# Design review of a nanobody against a bacterial HARE-type helix-turn-helix protein

The target was a bacterial HTH HARE-type domain-containing protein, or possibly one domain of it. Its site combined a helix end and the adjoining loop with the strands and tail at the C-terminus.

Target sequence: MATKKTTKKAPAKKVTKTTRAAKPDGKLSQLDAAVKVLGESGTPMTTKAMIEAMATKGYWTSPGGATPAQTLYSAILRELQKKGADARFTKVDRGQFTLKQ

Starting nanobody: EVQLVESGGGVVQPGGSLRLSCAASGFTLSGNNSYWYRQAAGIERELIASIINYGTIKYVDSVKGRFTISRDNSENTMYLQMNSLRAEDTGLYYCAAIRQYGGWGVLYWGQGTLVTVSS

Numbering runs sequentially along each chain, without an antibody scheme, and residues are the binder's unless marked as the target's. All structures and binding changes were computed from models of the interface, not measured.

Initially, Y35, Y37, L47, S50 and K58 met the target's G39–P44 stretch. In CDR3, G103 and G105 paired with the backbone of target K91, W104 lay against that lysine, and I98 and Q100 reached target T98 and T90, respectively. CDR1, Y54 and Q100 gathered around the target's terminal Q101.

## I52L/G103Y

Following I52L/G103Y, the nanobody was predicted to bind about as strongly as the starting design, the first baseline. L52 packed more closely on target G42, while Y103 exchanged glycine's backbone hydrogen bond to target K91 for packing on target G84 and A85. Gains and losses may have cancelled, and neither edit was kept.

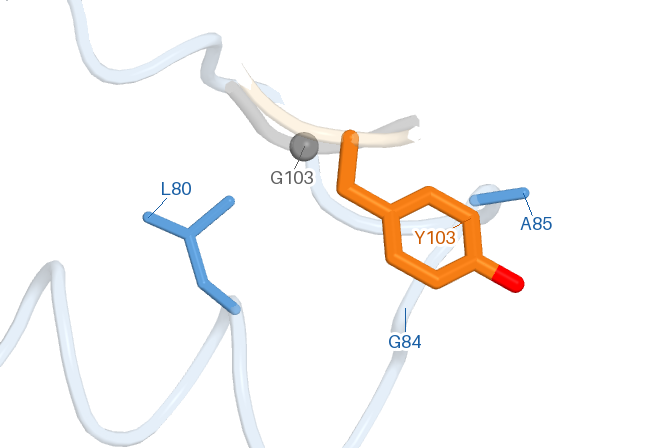
G103Y beside target L80, G84 and A85, with the old side chain gray, the new one orange and target residues blue. Only one of the repeated predictions is pictured each time, with dashes for its possible hydrogen bonds; the description keeps to bonds found in a majority of the models.

## Y35S

Variant Y35S behaved in the model as a severely compromised binder. The tyrosine had rested on target P44, and with serine no reliable complex emerged. Aromatic rings pack well against proline, and serine was probably too small to substitute.

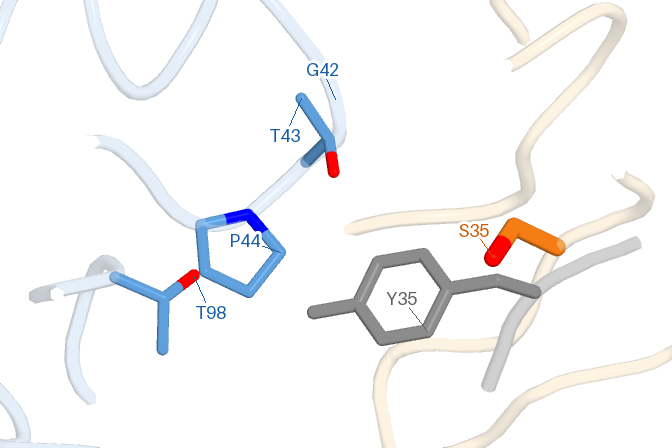
Y35S with target G42, T43, P44 and T98.

## S50E/L107P

Under S50E/L107P, the predicted interaction was heavily disfavoured. S50 had hydrogen-bonded to the backbone of target G42, while L107 only grazed target V92, D93 and Q96. The variant could not be placed with confidence. Glutamate may have disrupted that bond, or proline may have distorted CDR3.

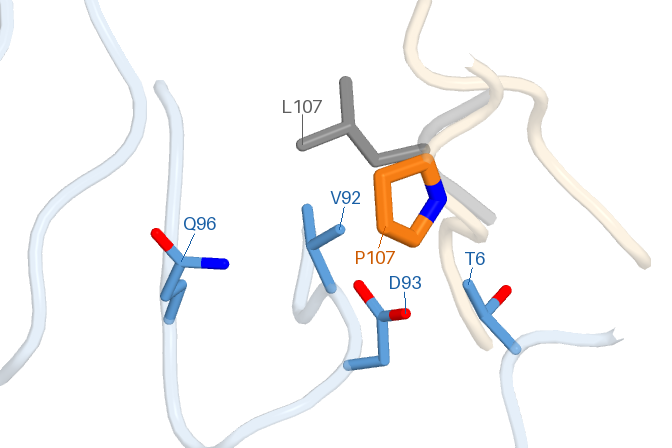
L107P laid onto the baseline pose, near target V92, D93 and Q96.

## K58R/I98W/G103R

Compared with the baseline, K58R/I98W/G103R produced far looser predicted binding. K58 had bonded to the backbone of target G39, I98 had packed on target T98, and G103 had paired with target K91. Each side chain grew, making crowding plausible, but there was no trustworthy pose to locate it.

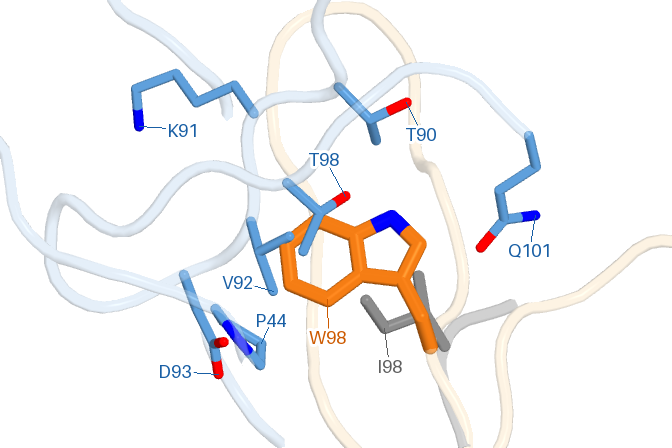
I98W superimposed on the baseline pose, among target P44, T90, V92 and T98.

## V106T

With V106T included, the binder was expected to track the baseline closely. Valine had brushed target V92, and the similarly sized threonine brushed target D93, suggesting a peripheral position. The baseline stood.

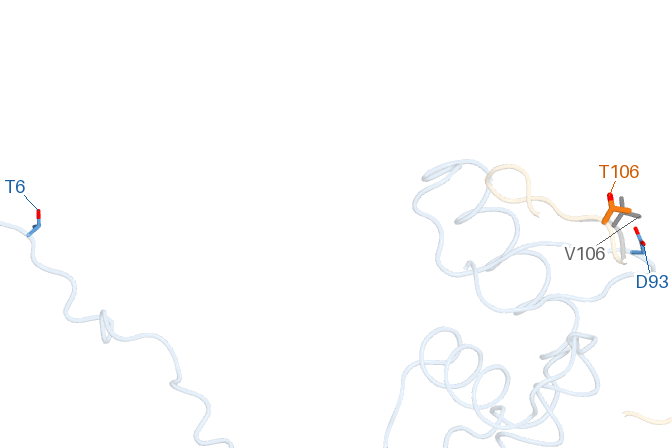
V106T with target T6 and D93.

## N53S/V106T

For N53S/V106T, predicted binding was higher, and the pair entered the baseline. N53 had scarcely reached target L99 and K100, whereas S53 hydrogen-bonded to the latter's backbone. N33 gained a bond to target T98, and packing on target Q101 passed from Y54 to N32. T106 remained marginal and had been neutral alone, so serine probably made the difference, its short hydroxyl side chain fitting close to the target backbone.

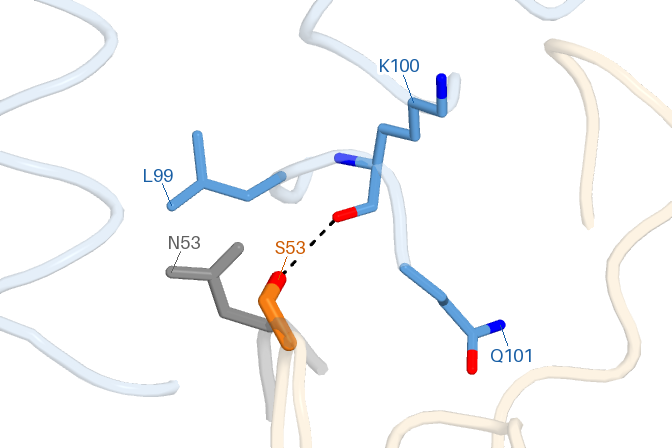
N53S beside target L99, K100 and Q101.

## G31H/N32Q/S53F

Following G31H/N32Q/S53F, the nanobody was predicted to bind more weakly. F53 replaced serine's hydrogen bond with packing along target L99–Q101. Q32 lost asparagine's bond and packing with target Q101, which H31, like glycine, only skimmed. The added bulk apparently did not repay the lost polar contacts.

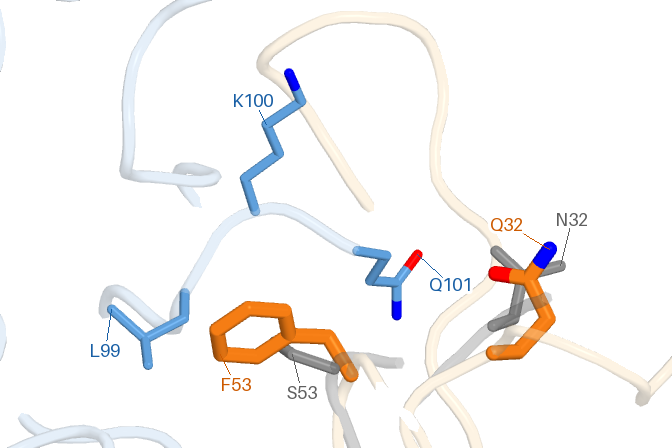
S53F and N32Q with target L99, K100 and Q101.

## S34I

Variant S34I behaved as an improved binder in the model and was carried forward. Neither residue made a lasting target contact, and N32 stopped packing on target Q101, so the contacts did not explain the gain. Isoleucine may have supported CDR1 from within the fold.

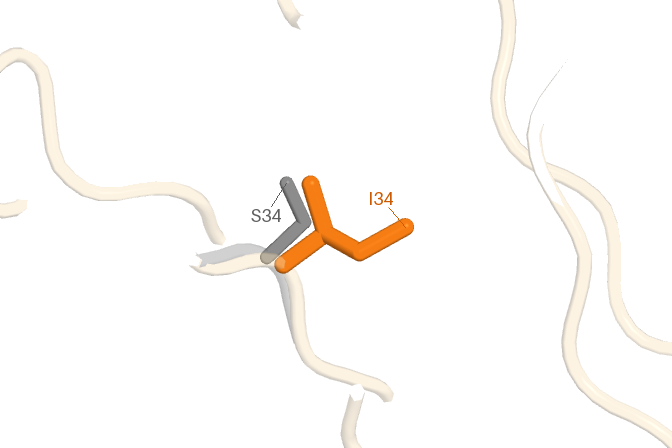
S34I, with no target residue near enough to draw.

## Q100R/G103N

Under Q100R/G103N, the predicted interaction was essentially unaffected, and the baseline stood. R100 still packed on target T90 and Q101 but lost glutamine's hydrogen bonds to them. N103 retained the pairing with target K91, adding packing on target L80 and a bond to the backbone of target G84. These changes may have offset each other.

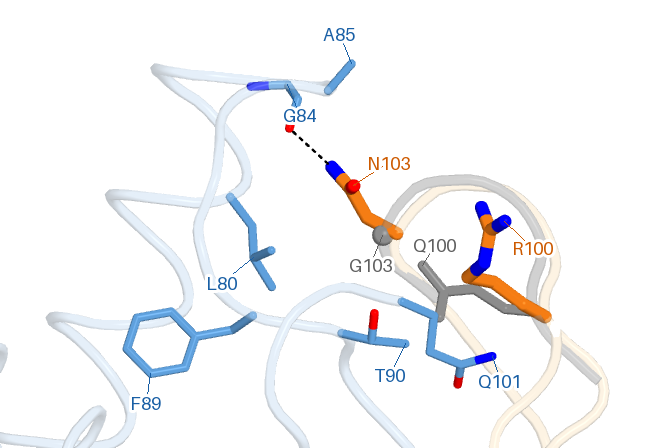
G103N and Q100R with target L80, G84, T90 and Q101.

## N33L/Y54Q

N33L/Y54Q produced modelled binding equivalent to the baseline's and was not retained. L33 packed on target T98 and Q101, but positions 32 and 33 lost their hydrogen bonds to the latter. Position 54 stayed at the fringe. New packing, including S53 against target L99, perhaps compensated.

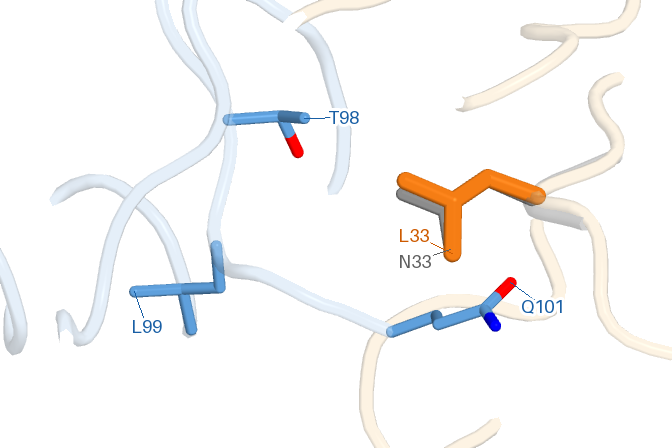
N33L beside target T98, L99 and Q101.

## Q100R

With Q100R alone, the binder was expected to underperform the baseline. Arginine again kept the packing but lost the hydrogen bonds to target T90 and Q101, and K58 lost its bond to target G39. This suggested that glutamine's amide mattered, and that G103N had earlier made up for its loss.

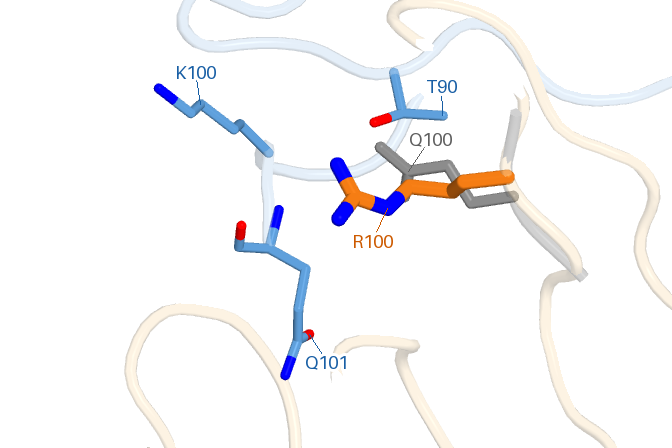
Q100R with target T90, K100 and Q101.

## Y35K/G103W/G105I

For Y35K/G103W/G105I, computed binding was far lower, and no dependable pose was found. The edits removed the ring lying on target T43 and P44 and enlarged the glycines paired with target K91. Either lost packing or obstructed strand pairing could have been responsible.

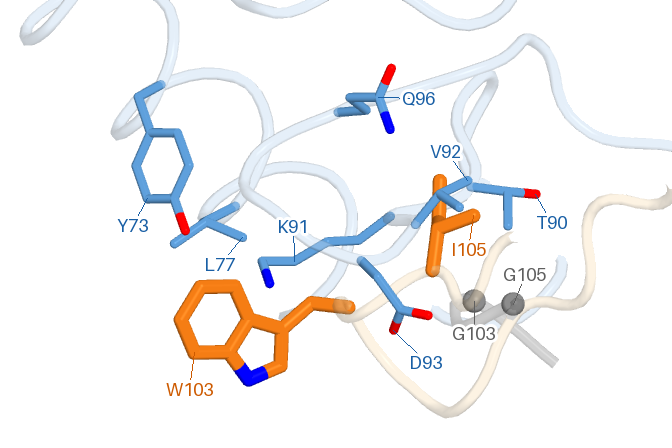
G103W and G105I laid onto the baseline pose, near target Y73, L77 and T90–D93.

## S53N/Q100F/T106N

Following S53N/Q100F/T106N, the nanobody was predicted to bind much more weakly. N53 gave up serine's bonds to the backbone of target L99 and K100. F100 packed on target T90, T98 and Q101 without glutamine's hydrogen bonds, and N106 stayed peripheral. CDR1 and I52 also lost contacts. Depleted hydrogen bonding seemed a likely cause, though no edit was isolated.

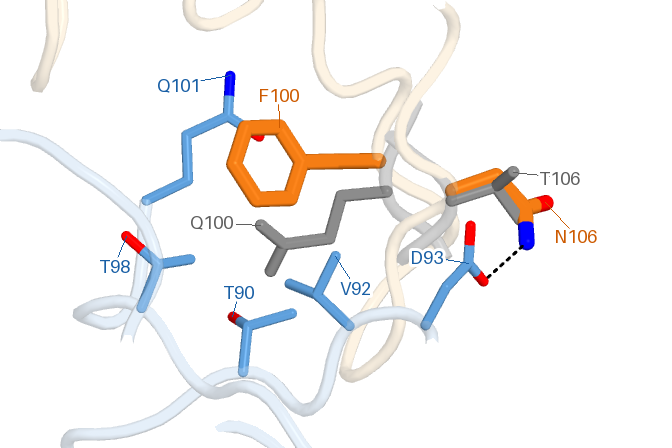
Q100F and T106N with target T90, D93, T98 and Q101.

## N33D/Y101R/G103N

Variant N33D/Y101R/G103N was modelled as an improved binder and became the baseline. N103 preserved the pairing with target K91, packed on target L80, and bonded to target K100 and the backbone of target G84. D33 hydrogen-bonded to target Q101 in place of asparagine's backbone bond and packing, while N32 lost its bond there. Binder position 101 had no persistent contact before or after. The contacts pointed to G103N, but the three edits shared the credit.

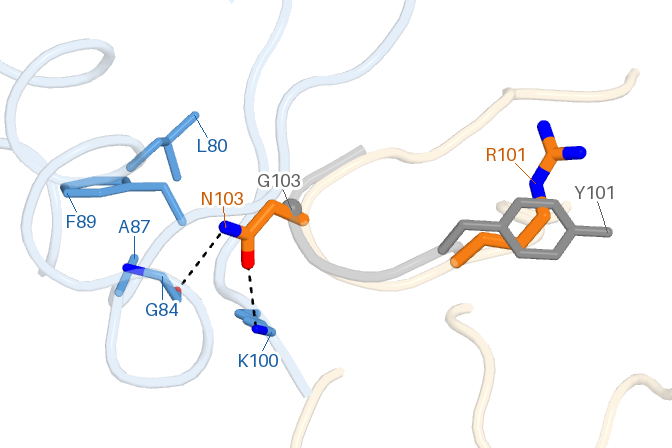
G103N and Y101R with target L80, G84, A87, F89 and K100.

## Q100G/W104L

Under Q100G/W104L, the computed interaction was strongly disfavoured. G100 lost all of glutamine's contacts with target T90 and Q101, although L104 still lay against target K91. N103 also lost its bonds to target G84 and K100, perhaps because CDR3 had become more flexible.

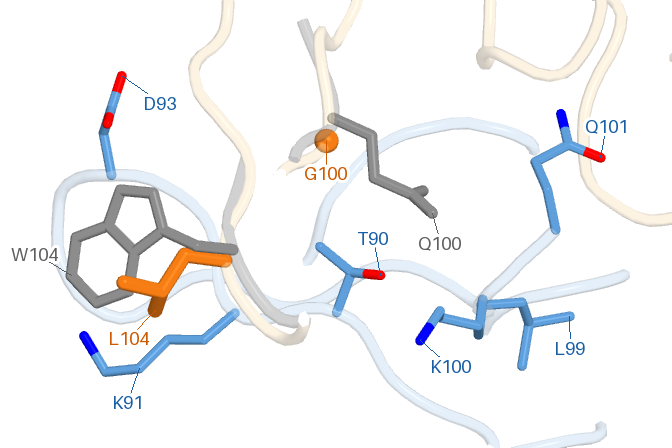
Q100G and W104L beside target T90, K91 and Q101.

## G31L/K58S/I98Y

Relative to the baseline, G31L/K58S/I98Y produced much looser predicted binding, with no convincing placement. G31 had hardly met target Q101, but K58 had engaged target G39, E40 and G42, and I98 had rested on target T98. Serine may have been too short, or tyrosine too bulky.

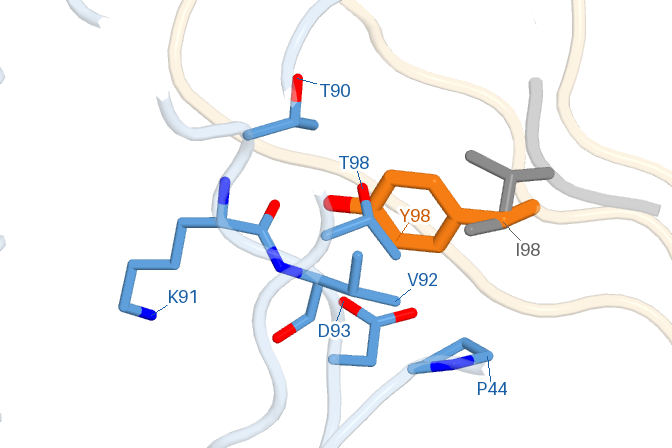
I98Y superimposed on the baseline pose, among target P44, T90, V92 and T98.

## K58R/Q100Y/W104S

With K58R/Q100Y/W104S included, the binder was expected to fall far behind the baseline. R58 bonded to the backbone of target G39 and E40. Y100 bonded to target T98 instead of target T90 and Q101, and S104 lost tryptophan's packing on target K91. L47 and I98 lost packing too, so the new bonds apparently could not rescue a poorer fit.

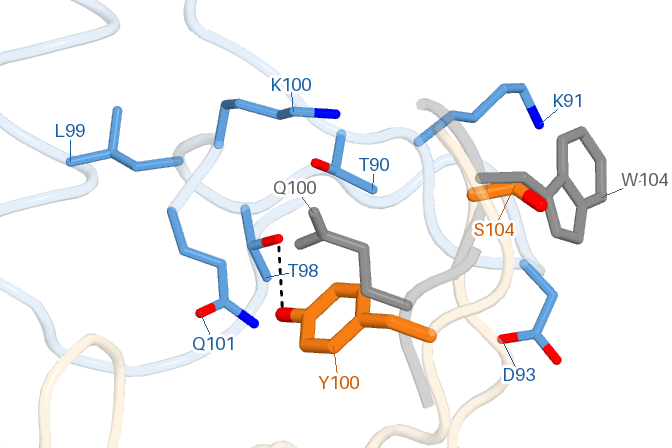
Q100Y and W104S with target T90, K91, T98 and Q101.

## D33K/Y35F/N103M

For D33K/Y35F/N103M, predicted binding was lower. F35 preserved the packing on target T43 and P44, while K33 shifted from target Q101 to target T98 and L99. M103 still met target L80 and K91 but lacked the amide for bonding to target G84 and K100. S53 and Q100 also lost bonds, so weaker polar anchoring was a plausible cause.

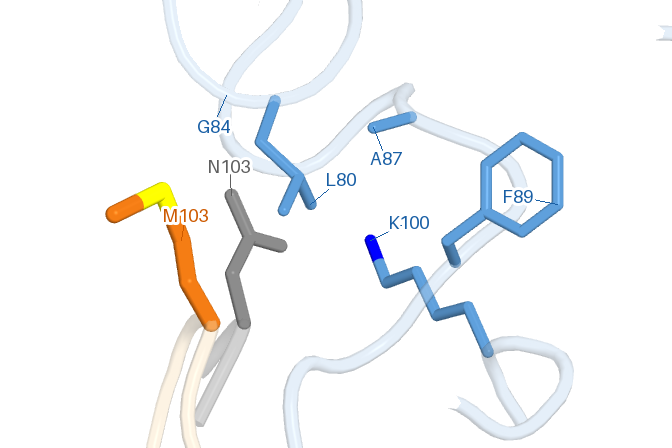
N103M beside target L80, G84, A87, F89 and K100.

## K58S

Following K58S, the nanobody was predicted to bind far more weakly. Lysine had bonded to the backbone of target G39 and packed on target E40 and G42, a patch that serine only just reached. S53 and Q100 lost contacts near the target's C-terminus as well. Lysine's length, and possibly its charge beside target E40, seemed to steady the wider interface.

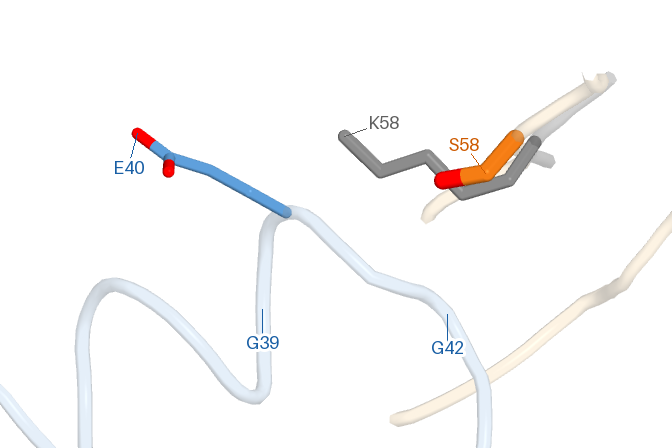
K58S with target G39, E40 and G42.

## The resulting design and what the target wants

The best design carried N33D/S34I/N53S/Y101R/G103N/V106T. Its predicted binding was far better than the starting design's, and its interface was modelled with moderate confidence.

Final nanobody: EVQLVESGGGVVQPGGSLRLSCAASGFTLSGNDIYWYRQAAGIERELIASIISYGTIKYVDSVKGRFTISRDNSENTMYLQMNSLRAEDTGLYYCAAIRQRGNWGTLYWGQGTLVTVSS

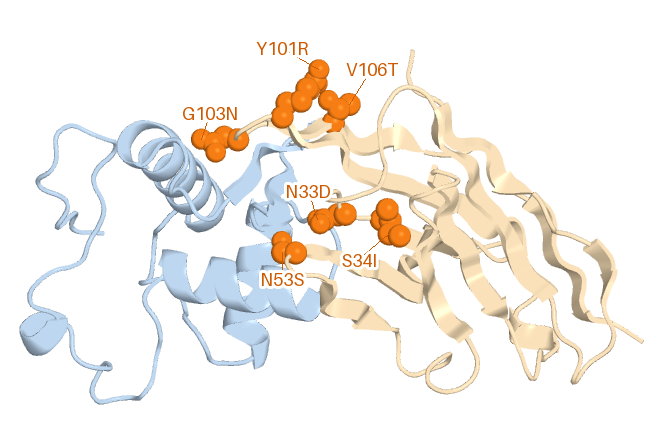
The final complex, with the target pale blue, the binder pale orange and side chains changed from the start as orange spheres.

At the target's G39–P44 stretch, the predictions favoured an aromatic ring at binder position 35 and a long, positively charged hydrogen-bond donor at 58. Serine at either was enough for a large predicted loss. Y37, L47, S50 and I52 completed that patch.

Along the target's strands and tail, they favoured well-placed polar groups: serine at 53, glutamine at 100 and, less directly established, asparagine at 103, which added contacts while preserving the backbone pairing with target K91. D33 bonded to the target's terminal residue, and I34 helped without a steady contact of its own.

The predictions argued against replacing Q100 and gave no support to trading hydrogen bonds for bulk. They also favoured keeping I98, W104 and G105. Variants that enlarged 98 or 105, or shrank 104, all fared far worse, although each carried other edits that may have contributed.